User: The target is a bacterial anti-sigma factor antagonist.

Target sequence: MKVTTRQVDGVTILDLSGRITLGEGSVQLRDAVRDLLAKGQKQILLNLGDVNYIDSSGIGELVSAFTTVHNQGGDLKLLNLTKKVHDLLQITKLYTVFDIKDDEASAIASFAR

Starting antibody Fv, numbered sequentially along each chain: VH: QVQLQESGPGLVKPSETLSLTCTVSGFSVSDYHLHWVRQAPGKGLEWLGVIDFEEDTNYNTPFTSRLTISVDTSKNQFSLKLSSVTAADTAVYYCARDLQFLLDHWGQGTLVTVSS VL: EIVLTQSPDFQSVTPKEKVTITCRASQSVFHLLHWYQQKPDQSPKLLIKHADELASGIPSRFSGSGSGTDFTLTINSLEAEDAATYYCQQLLFGRLTFGQGTKLEIK

This is the structural model for those sequences.
């Protein structure tokens, strides 16, 4: 999985591309979020627009990241779900667990409210 | 119509390798995560491991040194090899298809007895 | 590892009674908890998916509930053919586990 980081208006955006799966993808997500929290970055937007699949390992890391960021007084939000990921989150009833956005500008603005 | 069927020897000698094949129809082995589960006589279900559609595997901890799960896409099959078997490995072995974190279709199961 | 603990291990039941079986997870699995029915000499059959959704072809007398760590399977009016062993299952963090099973027998 490819991970790149951006900063916009106090929000840290992780641009994820590929698969969040057992092995590399899940480890990269976990490590990326841990590193941001260690640097005091607690307003995190995960851009999933190029993520085509998440397995049970990836789901585990995603909910752990959400919980950990929230427990430290931050926010973690998801952006631009692909159809496969959207359908997975709906069927597994995780869609309502996350704060999901479909526009980057409005997602960034939502952290200030 | 989704079907899975286990096949292989029903009797294996101690210290040898148990080898099973799951033949599937109605779907491609390259499109789903695929599991092996076993059940010793009179006991509960025990997960052995999974192979994903990138052929990455994850094995239950007690089996990590003895278990190999593999796929043959040309035959639409996936396989289990369990080395150094003992009588404790006597069980019914099931293959199953993963659909969104659950096992929606199971094979009929095949009994493997480990005995001299 | 996420441990699933079922209760009871065994229950002798009378037809037409309501039966409840519980499954407790050692940590939250959200709604990702599933139930299987296994009759003697048969493979397990998917019964309830995602805590509370009936699988295809399952009679409406079966229901599931719960989220997080505490889950319940209910049979609202037991039929003779419901004598079976029931398992809960989760698959999170790439590692699948089953409960130890609950055997229902007819009195």
């Amino acid at each position: 999985m490819k991970v790149t980081t951006r900063q916009v208006d106090g929000v840290t955006i992780l641009d994820l591309s590929g698969r969040i799966t057992l092995g590399e993808g899940s480890v990269q997500l976990r490590d990326a979020v841990r590193d941001l929290l260690a640097k005091g970055q607690k307003q995190i937007l995960l851009n999933l627009g190029d993520v085509n699949y998440i397995d049970s390992s990836g789901i585990g890391e995603l909910v752990s990241a959400f919980t950990t960021v929230h427990n430290q007084g931050g926010d973690l939000k998801l952006l631009n779900l692909t159809k496969k990921v959207h359908d997975l989150l709906q069927i597994t009833k995780l869609y309502t667990v996350f704060d999901i956005k479909d526009d980057e500008a409005s997602a960034i603005a939502s952290f200030a409210r | 119509q989704v079907q899975l069927q286990e096949s292989g020897p029903g009797l294996v000698k101690p210290s040898e390798t148990l080898s099973l094949t799951c033949t599937v129809s109605g779907f491609s082995v390259s499109d789903y995560h695929l599991h092996w589960v076993r059940q010793a006589p009179g006991k509960g279900l025990e997960w052995l491991g999974v192979i994903d559609f990138e052929e990455d595997t994850n094995y239950n901890t007690p089996f990590t040194s003895r278990l190999t799960i593999s796929v043959d896409t040309s035959k639409n099959q996936f396989s289990l090899k369990l080395s150094s078997v003992t009588a404790a490995d006597t069980a019914v072995y099931y293959c199953a298809r993963d659909l969104q974190f659950l096992l929606d279709h199971w094979g009929q199961g095949t009994l493997v007895t480990v005995s001299s | 590892e996420i441990v699933l603990t079922q209760s009871p291990d065994f229950q002798s039941v009378t037809p037409k009674e309501k039966v409840t079986i519980t499954c407790r997870a050692s940590q939250s699995v959200f709604h990702l908890l599933h139930w299987y029915q296994q009759k003697p000499d048969q493979s397990p059959k998917l019964l309830i998916k995602h805590a509370d959704e009936l699988a295809s072809g399952i009679p409406s007398r079966f229901s599931g509930s719960g989220s997080g760590t505490d889950f319940t399977l209910t049979i609202n009016s037991l039929e003779a053919e419901d004598a079976a062993t029931y398992y809960c299952q989760q698959l999170l963090f790439g590692r699948l586990t089953f409960g130890q099973g609950t055997k229902l027998e007819i009195k």

Reply: None of these binders has been made or assayed; their structures and binding effects are all predictions.

User: How does light-chain Leu91Phe/Leu92Tyr compare with the starting template?

Reply: It ranks far worse. Position 91 still meets target Ser56, and Tyr92 reaches target Val63 as well as Gly60. Elsewhere, target Lys93 loses a backbone hydrogen bond with light-chain His50 and its contact with light-chain Glu53. The larger rings may shift the light chain on this helical surface, though neither replacement can be blamed alone.

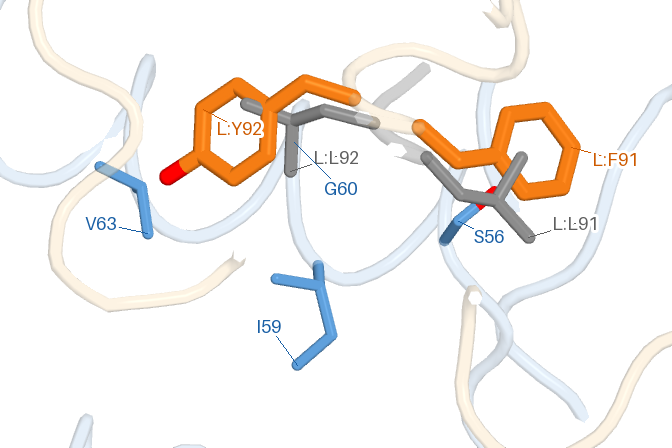
Light-chain Leu91Phe/Leu92Tyr, with old side chains gray, new ones orange, and target Ser56, Ile59, Gly60 and Val63 blue. Only one of the repeated predictions is pictured each time, with dashes for its possible hydrogen bonds; the description keeps to bonds found in a majority of the models.

User: What about heavy-chain Phe53Ile?

Reply: The rank is essentially unchanged, so the template stays. Isoleucine rests against target Tyr53 as phenylalanine does, suggesting that this contact needs no aromatic ring. Neighboring heavy-chain Glu54 trades its packing against target Arg19 for a hydrogen bond to Thr21.

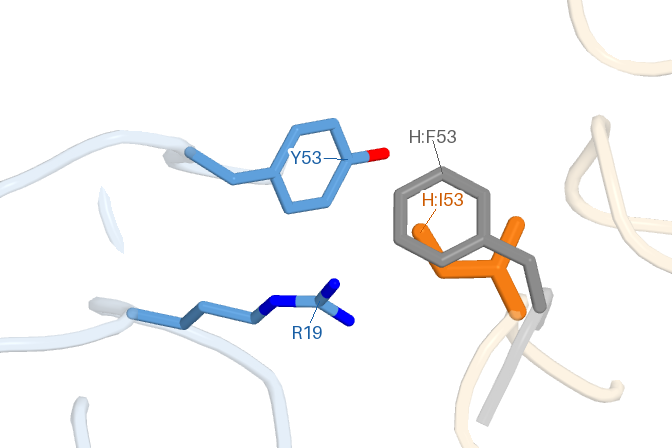
Heavy-chain Phe53Ile beside target Arg19 and Tyr53.

User: And heavy-chain Thr57His/Phe101Ile?

Reply: This mutant ranks level with the template and is not kept. Either residue at 57 only grazes target Leu22. In CDR-H3, Ile101 retains target Ser56 and Ile59 but gives up Asp55, Leu88 and Thr92. Other shifts may compensate, including a new hydrogen bond from heavy-chain His33 to target Asp55.

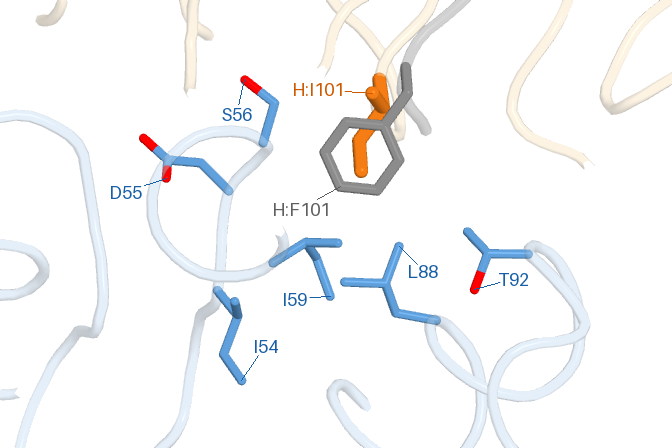
Heavy-chain Phe101Ile with target Ile54, Asp55, Ser56, Ile59, Leu88 and Thr92.

User: What does light-chain His50Asp do?

Reply: It is expected to be a weaker binder. Histidine in CDR-L2 lies against target Ile91 and Thr92, whereas aspartate keeps only the backbone hydrogen bond with Lys93. A short, charged side chain probably covers this partly nonpolar patch less well than a ring.

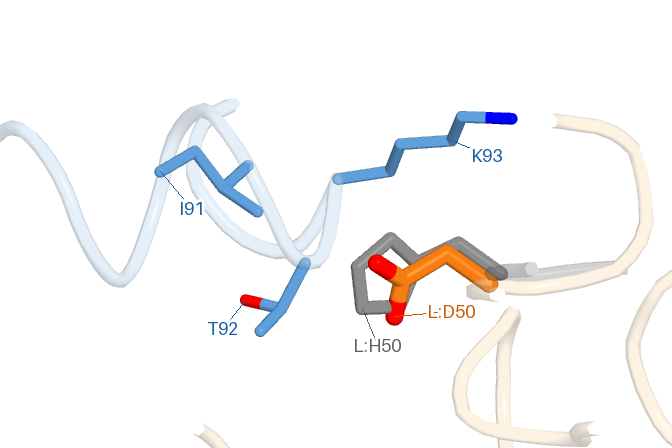
Light-chain His50Asp near target Ile91, Thr92 and Lys93.

User: How does light-chain Phe93Ile fare?

Reply: It ranks much lower. Isoleucine still touches target Gly60, but the main-chain hydrogen bond between this CDR-L3 residue and target Ser56 disappears. Isoleucine branches close to the backbone, which may disfavor the loop shape that the bond requires.

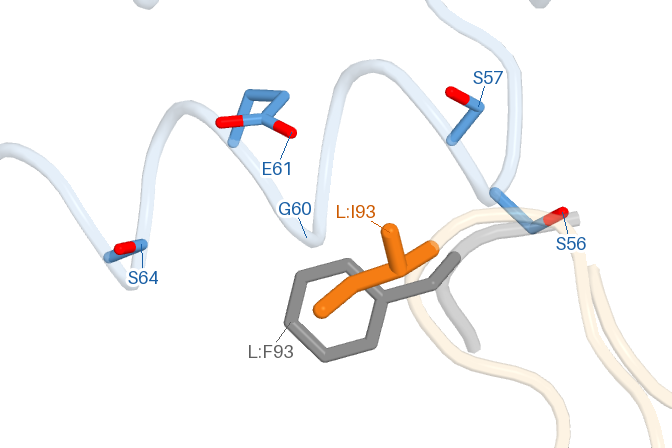
Light-chain Phe93Ile with target Ser56, Ser57, Gly60, Glu61 and Ser64.

User: What happens with heavy-chain Phe101Trp?

Reply: The rank holds steady, and phenylalanine stays. Tryptophan meets the same target residues: Asp55, Ser56, Ile59, Leu88 and Thr92. Nearby, light-chain Leu91 exchanges packing against target Ser56 for a backbone hydrogen bond. The site seems to accommodate a larger ring without rewarding it.

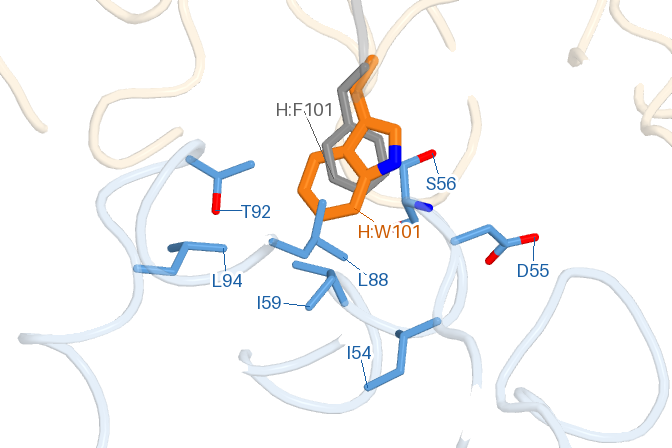
Heavy-chain Phe101Trp among target Ile54, Asp55, Ser56, Ile59, Leu88, Thr92 and Leu94.

User: And heavy-chain Phe53Tyr?

Reply: It ranks neither higher nor lower, so it is set aside. Tyrosine preserves the contact with target Tyr53 and adds packing and a hydrogen bond with Arg19. Heavy-chain Glu54 stops resting against that arginine, however, so one contact may simply substitute for another.

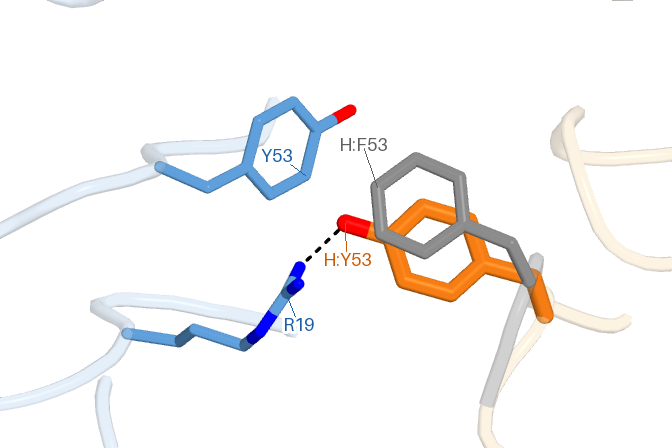
Heavy-chain Phe53Tyr beside target Arg19 and Tyr53.

User: What about light-chain His31Asn?

Reply: This one ranks worse. Both side chains touch target Lys93, though the smaller amide may cover it less well. Light-chain Glu53 loses its contact with that lysine, but this also happens with heavy-chain Phe53Tyr at no cost, so the contacts do not settle the cause.

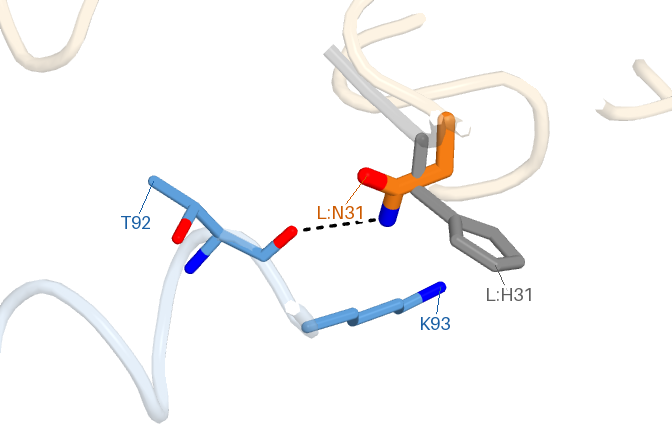
Light-chain His31Asn near target Thr92 and Lys93.

User: How does heavy-chain Phe53Ile/light-chain Phe93Gly do?

Reply: The pair ranks lower. Heavy-chain Ile53 still meets target Tyr53 and is neutral alone, which points to the glycine. Light-chain Gly93 keeps the main-chain hydrogen bond with target Ser56 but loses the contact with Gly60. Together with Phe93Ile, this suggests that phenylalanine serves by allowing both interactions.

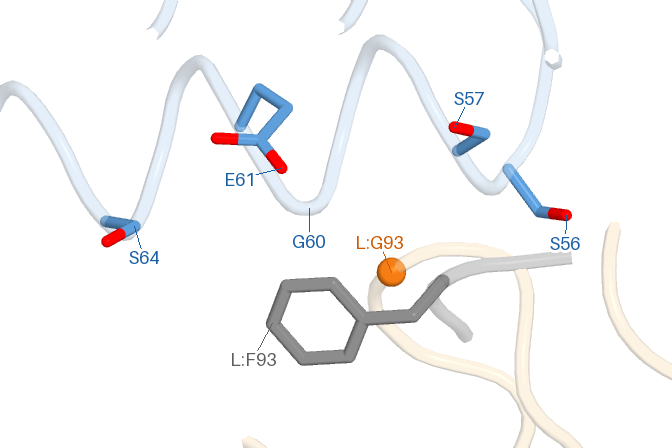
Light-chain Phe93Gly with target Ser56, Ser57, Gly60, Glu61 and Ser64.

User: What does heavy-chain Asn58Ile change?

Reply: The rank hardly moves, and the template stands. Both residues sit against target Leu22. Isoleucine looks like a natural partner for leucine, but making this CDR-H2 contact more hydrophobic brings no predicted benefit.

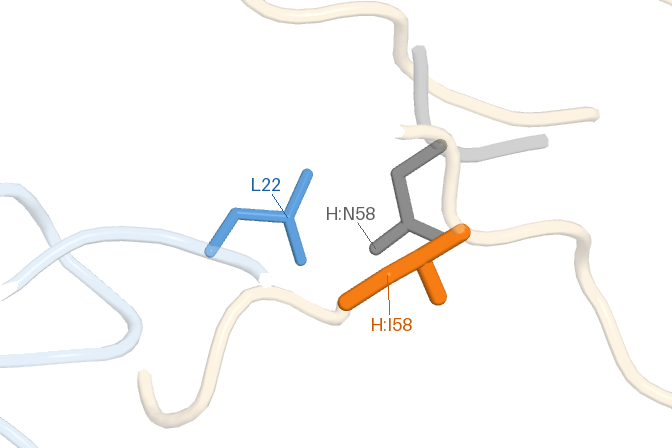
Heavy-chain Asn58Ile next to target Leu22.

User: And heavy-chain Asp56Gly/light-chain Gly94Ile?

Reply: A weaker binder is expected. Heavy-chain position 56 loses its faint contact with target Leu22, while light-chain Ile94 presses against target Ser57, which glycine only skims. Adding a glycine can loosen one loop and removing one can strain another, but these effects cannot be separated here.

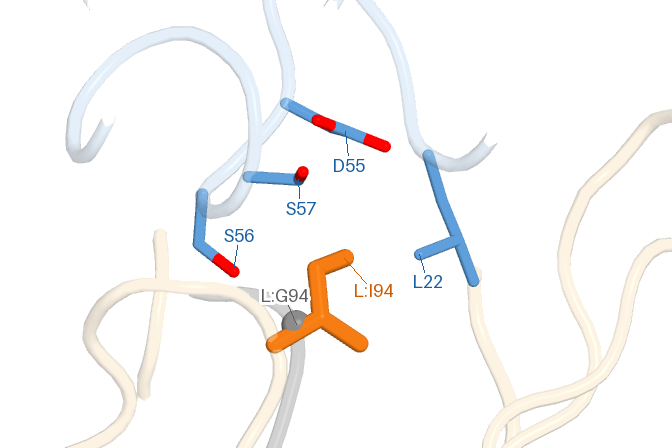
Light-chain Gly94Ile with target Leu22, Asp55, Ser56 and Ser57.

User: What about light-chain Leu32His?

Reply: It ranks far lower. Histidine keeps leucine's contact with target Thr92 and even adds Leu94, so lost contacts do not explain the drop. More likely, a polar ring is a poor fit where CDR-L1 meets this largely hydrophobic surface.

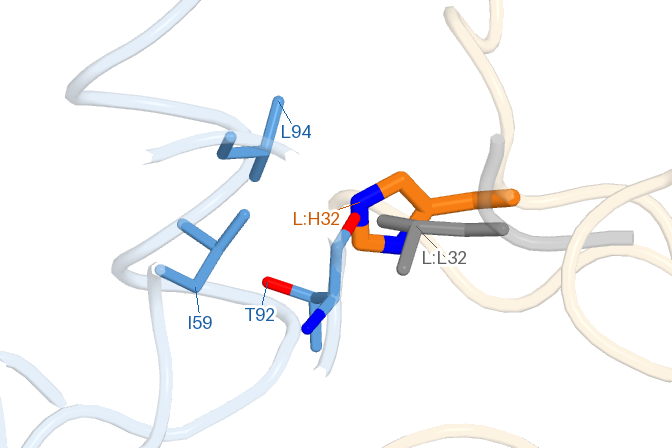
Light-chain Leu32His among target Ile59, Thr92 and Leu94.

User: How does heavy-chain Asn58Arg fare?

Reply: It ranks better and becomes the template. Arginine lies against target Leu22, as asparagine does, and heavy-chain Glu54 gains a hydrogen bond to target Thr21. That bond also appears with the neutral Phe53Ile, so it is an incomplete explanation. Since isoleucine at 58 gives nothing, arginine's length or its positive charge in an acidic loop may matter.

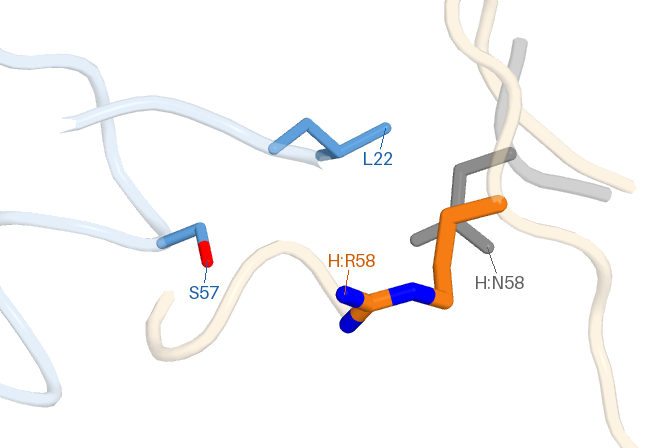
Heavy-chain Asn58Arg near target Leu22 and Ser57.

User: On that template, what does heavy-chain His33Pro do?

Reply: The mutant ranks higher, and Pro33 is carried forward with Arg58. Histidine in CDR-H1 sits against target Asp55, whereas proline only brushes target Tyr53. The contacts alone do not explain the gain. Proline may stiffen the loop or relieve crowding near the aspartate.

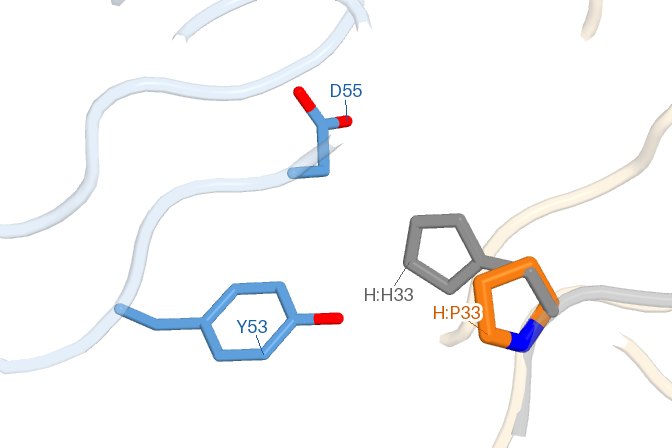
Heavy-chain His33Pro beside target Tyr53 and Asp55.

User: And heavy-chain Asp56Arg?

Reply: It ranks worse, so aspartate stays. Arginine maintains the contact with target Leu22 and adds hydrogen bonds to that residue's backbone and to Thr21. Meanwhile, heavy-chain Glu54 loses its own bond to Thr21. The arginine may be displacing its neighbor while paying to immobilize a long, flexible side chain.

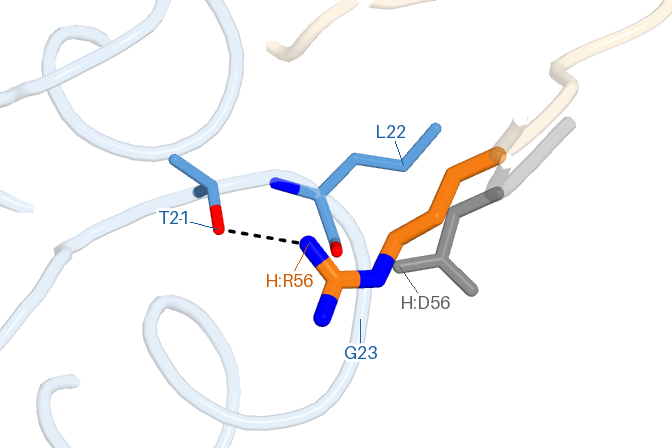
Heavy-chain Asp56Arg with target Thr21, Leu22 and Gly23.

User: What happens with heavy-chain Phe53Ile/Gln100His?

Reply: It is expected to be a stronger binder, and both replacements join the template. Their partners are unchanged: target Arg19 and Tyr53 for position 53, and target Ile91 for position 100. In addition, heavy-chain Asp52 settles against target Leu22, and heavy-chain Glu54 against target Arg19, suggesting a closer fit of CDR-H2. Phe53Ile is neutral on the starting template, but His100 never appears alone, so the credit stays with the pair.

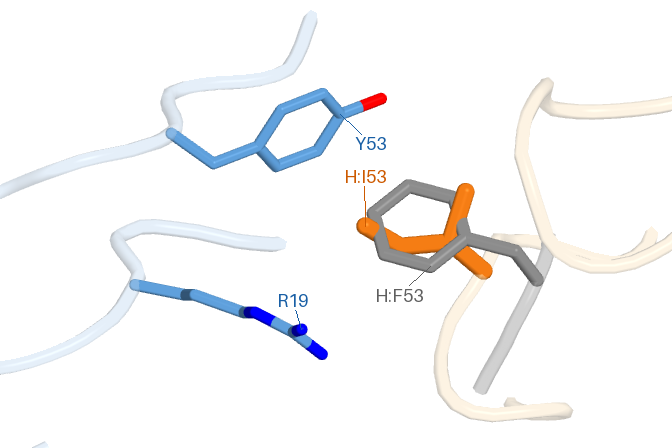
Heavy-chain Phe53Ile with target Arg19 and Tyr53.

User: What about heavy-chain Asp52Arg/Glu54Asp?

Reply: It ranks much worse. Arg52 turns a like-charge encounter with target Asp55 into a salt bridge, which looks favorable. The shorter Asp54 keeps its salt bridge with target Arg19 but loses the packing there and the hydrogen bond to Thr21. Heavy-chain Ile53 also leaves Arg19. Lost reach at 54, added bulk at 52, or both may outweigh the new charge pair.

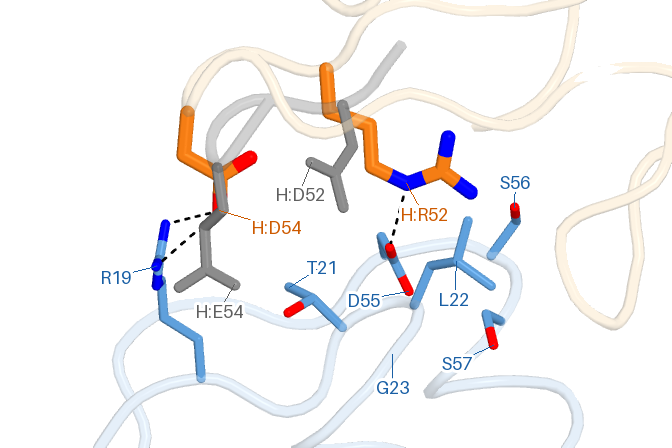
Heavy-chain Asp52Arg/Glu54Asp with target Arg19, Thr21, Leu22, Gly23, Asp55, Ser56 and Ser57.

User: And heavy-chain Phe101Leu?

Reply: It ranks on a par with the template, which keeps phenylalanine. Leucine holds target Ser56 and Ile59 but no longer reaches Asp55, Leu88 or Thr92. Neighbors may fill in, as heavy-chain His100 now touches target Leu88 and light-chain Leu92 touches target Ile59.

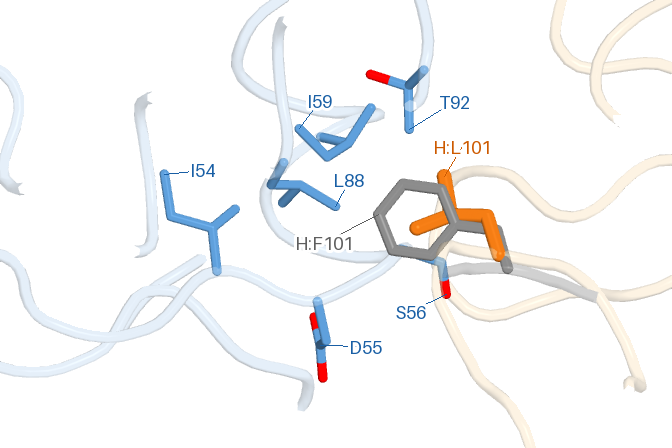
Heavy-chain Phe101Leu among target Ile54, Asp55, Ser56, Ile59, Leu88 and Thr92.

User: Which design ranks best overall?

Reply: The template carrying heavy-chain His33Pro/Phe53Ile/Asn58Arg/Gln100His, with the light chain unchanged. It ranks far better than the start, and its interface is predicted with confidence.

Its sequence: VH: QVQLQESGPGLVKPSETLSLTCTVSGFSVSDYPLHWVRQAPGKGLEWLGVIDIEEDTRYNTPFTSRLTISVDTSKNQFSLKLSSVTAADTAVYYCARDLHFLLDHWGQGTLVTVSS VL: EIVLTQSPDFQSVTPKEKVTITCRASQSVFHLLHWYQQKPDQSPKLLIKHADELASGIPSRFSGSGSGTDFTLTINSLEAEDAATYYCQQLLFGRLTFGQGTKLEIK

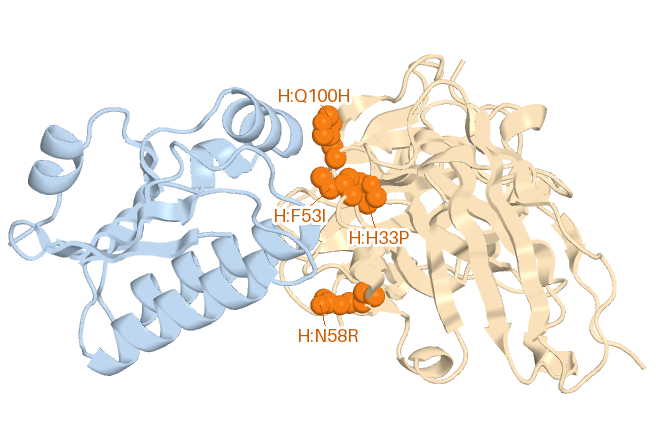
The whole final complex, with the target pale blue, the binder pale orange, and side chains that differ from the start as orange spheres.

User: What does this target want from a binder?

Reply: Along the target's helices, the predictions favor keeping the light-chain contacts: nonpolar Leu32 against target Thr92, His31 and His50 around target Lys93, and Phe93 over target Gly60 with its main chain bonded to target Ser56. Heavy-chain position 101 is more forgiving, accepting aromatic or aliphatic hydrophobic side chains against target Ser56 and Ile59.

Elsewhere on the heavy chain, they favor proline at 33, arginine at 58 beside target Leu22, and Ile53 together with His100. The best design also retains heavy-chain Glu54, an acid long enough to reach both target Arg19 and Thr21.

On the light chain, the predictions disfavor histidine at 32, smaller polar residues at 31 and 50, isoleucine or glycine at 93, and paired aromatics at 91 and 92. They also disfavor heavy-chain Asp56Arg, heavy-chain Asp52Arg/Glu54Asp, and heavy-chain Asp56Gly/light-chain Gly94Ile. An added hydrogen bond or salt bridge is not predicted to help here when it costs the contacts around it.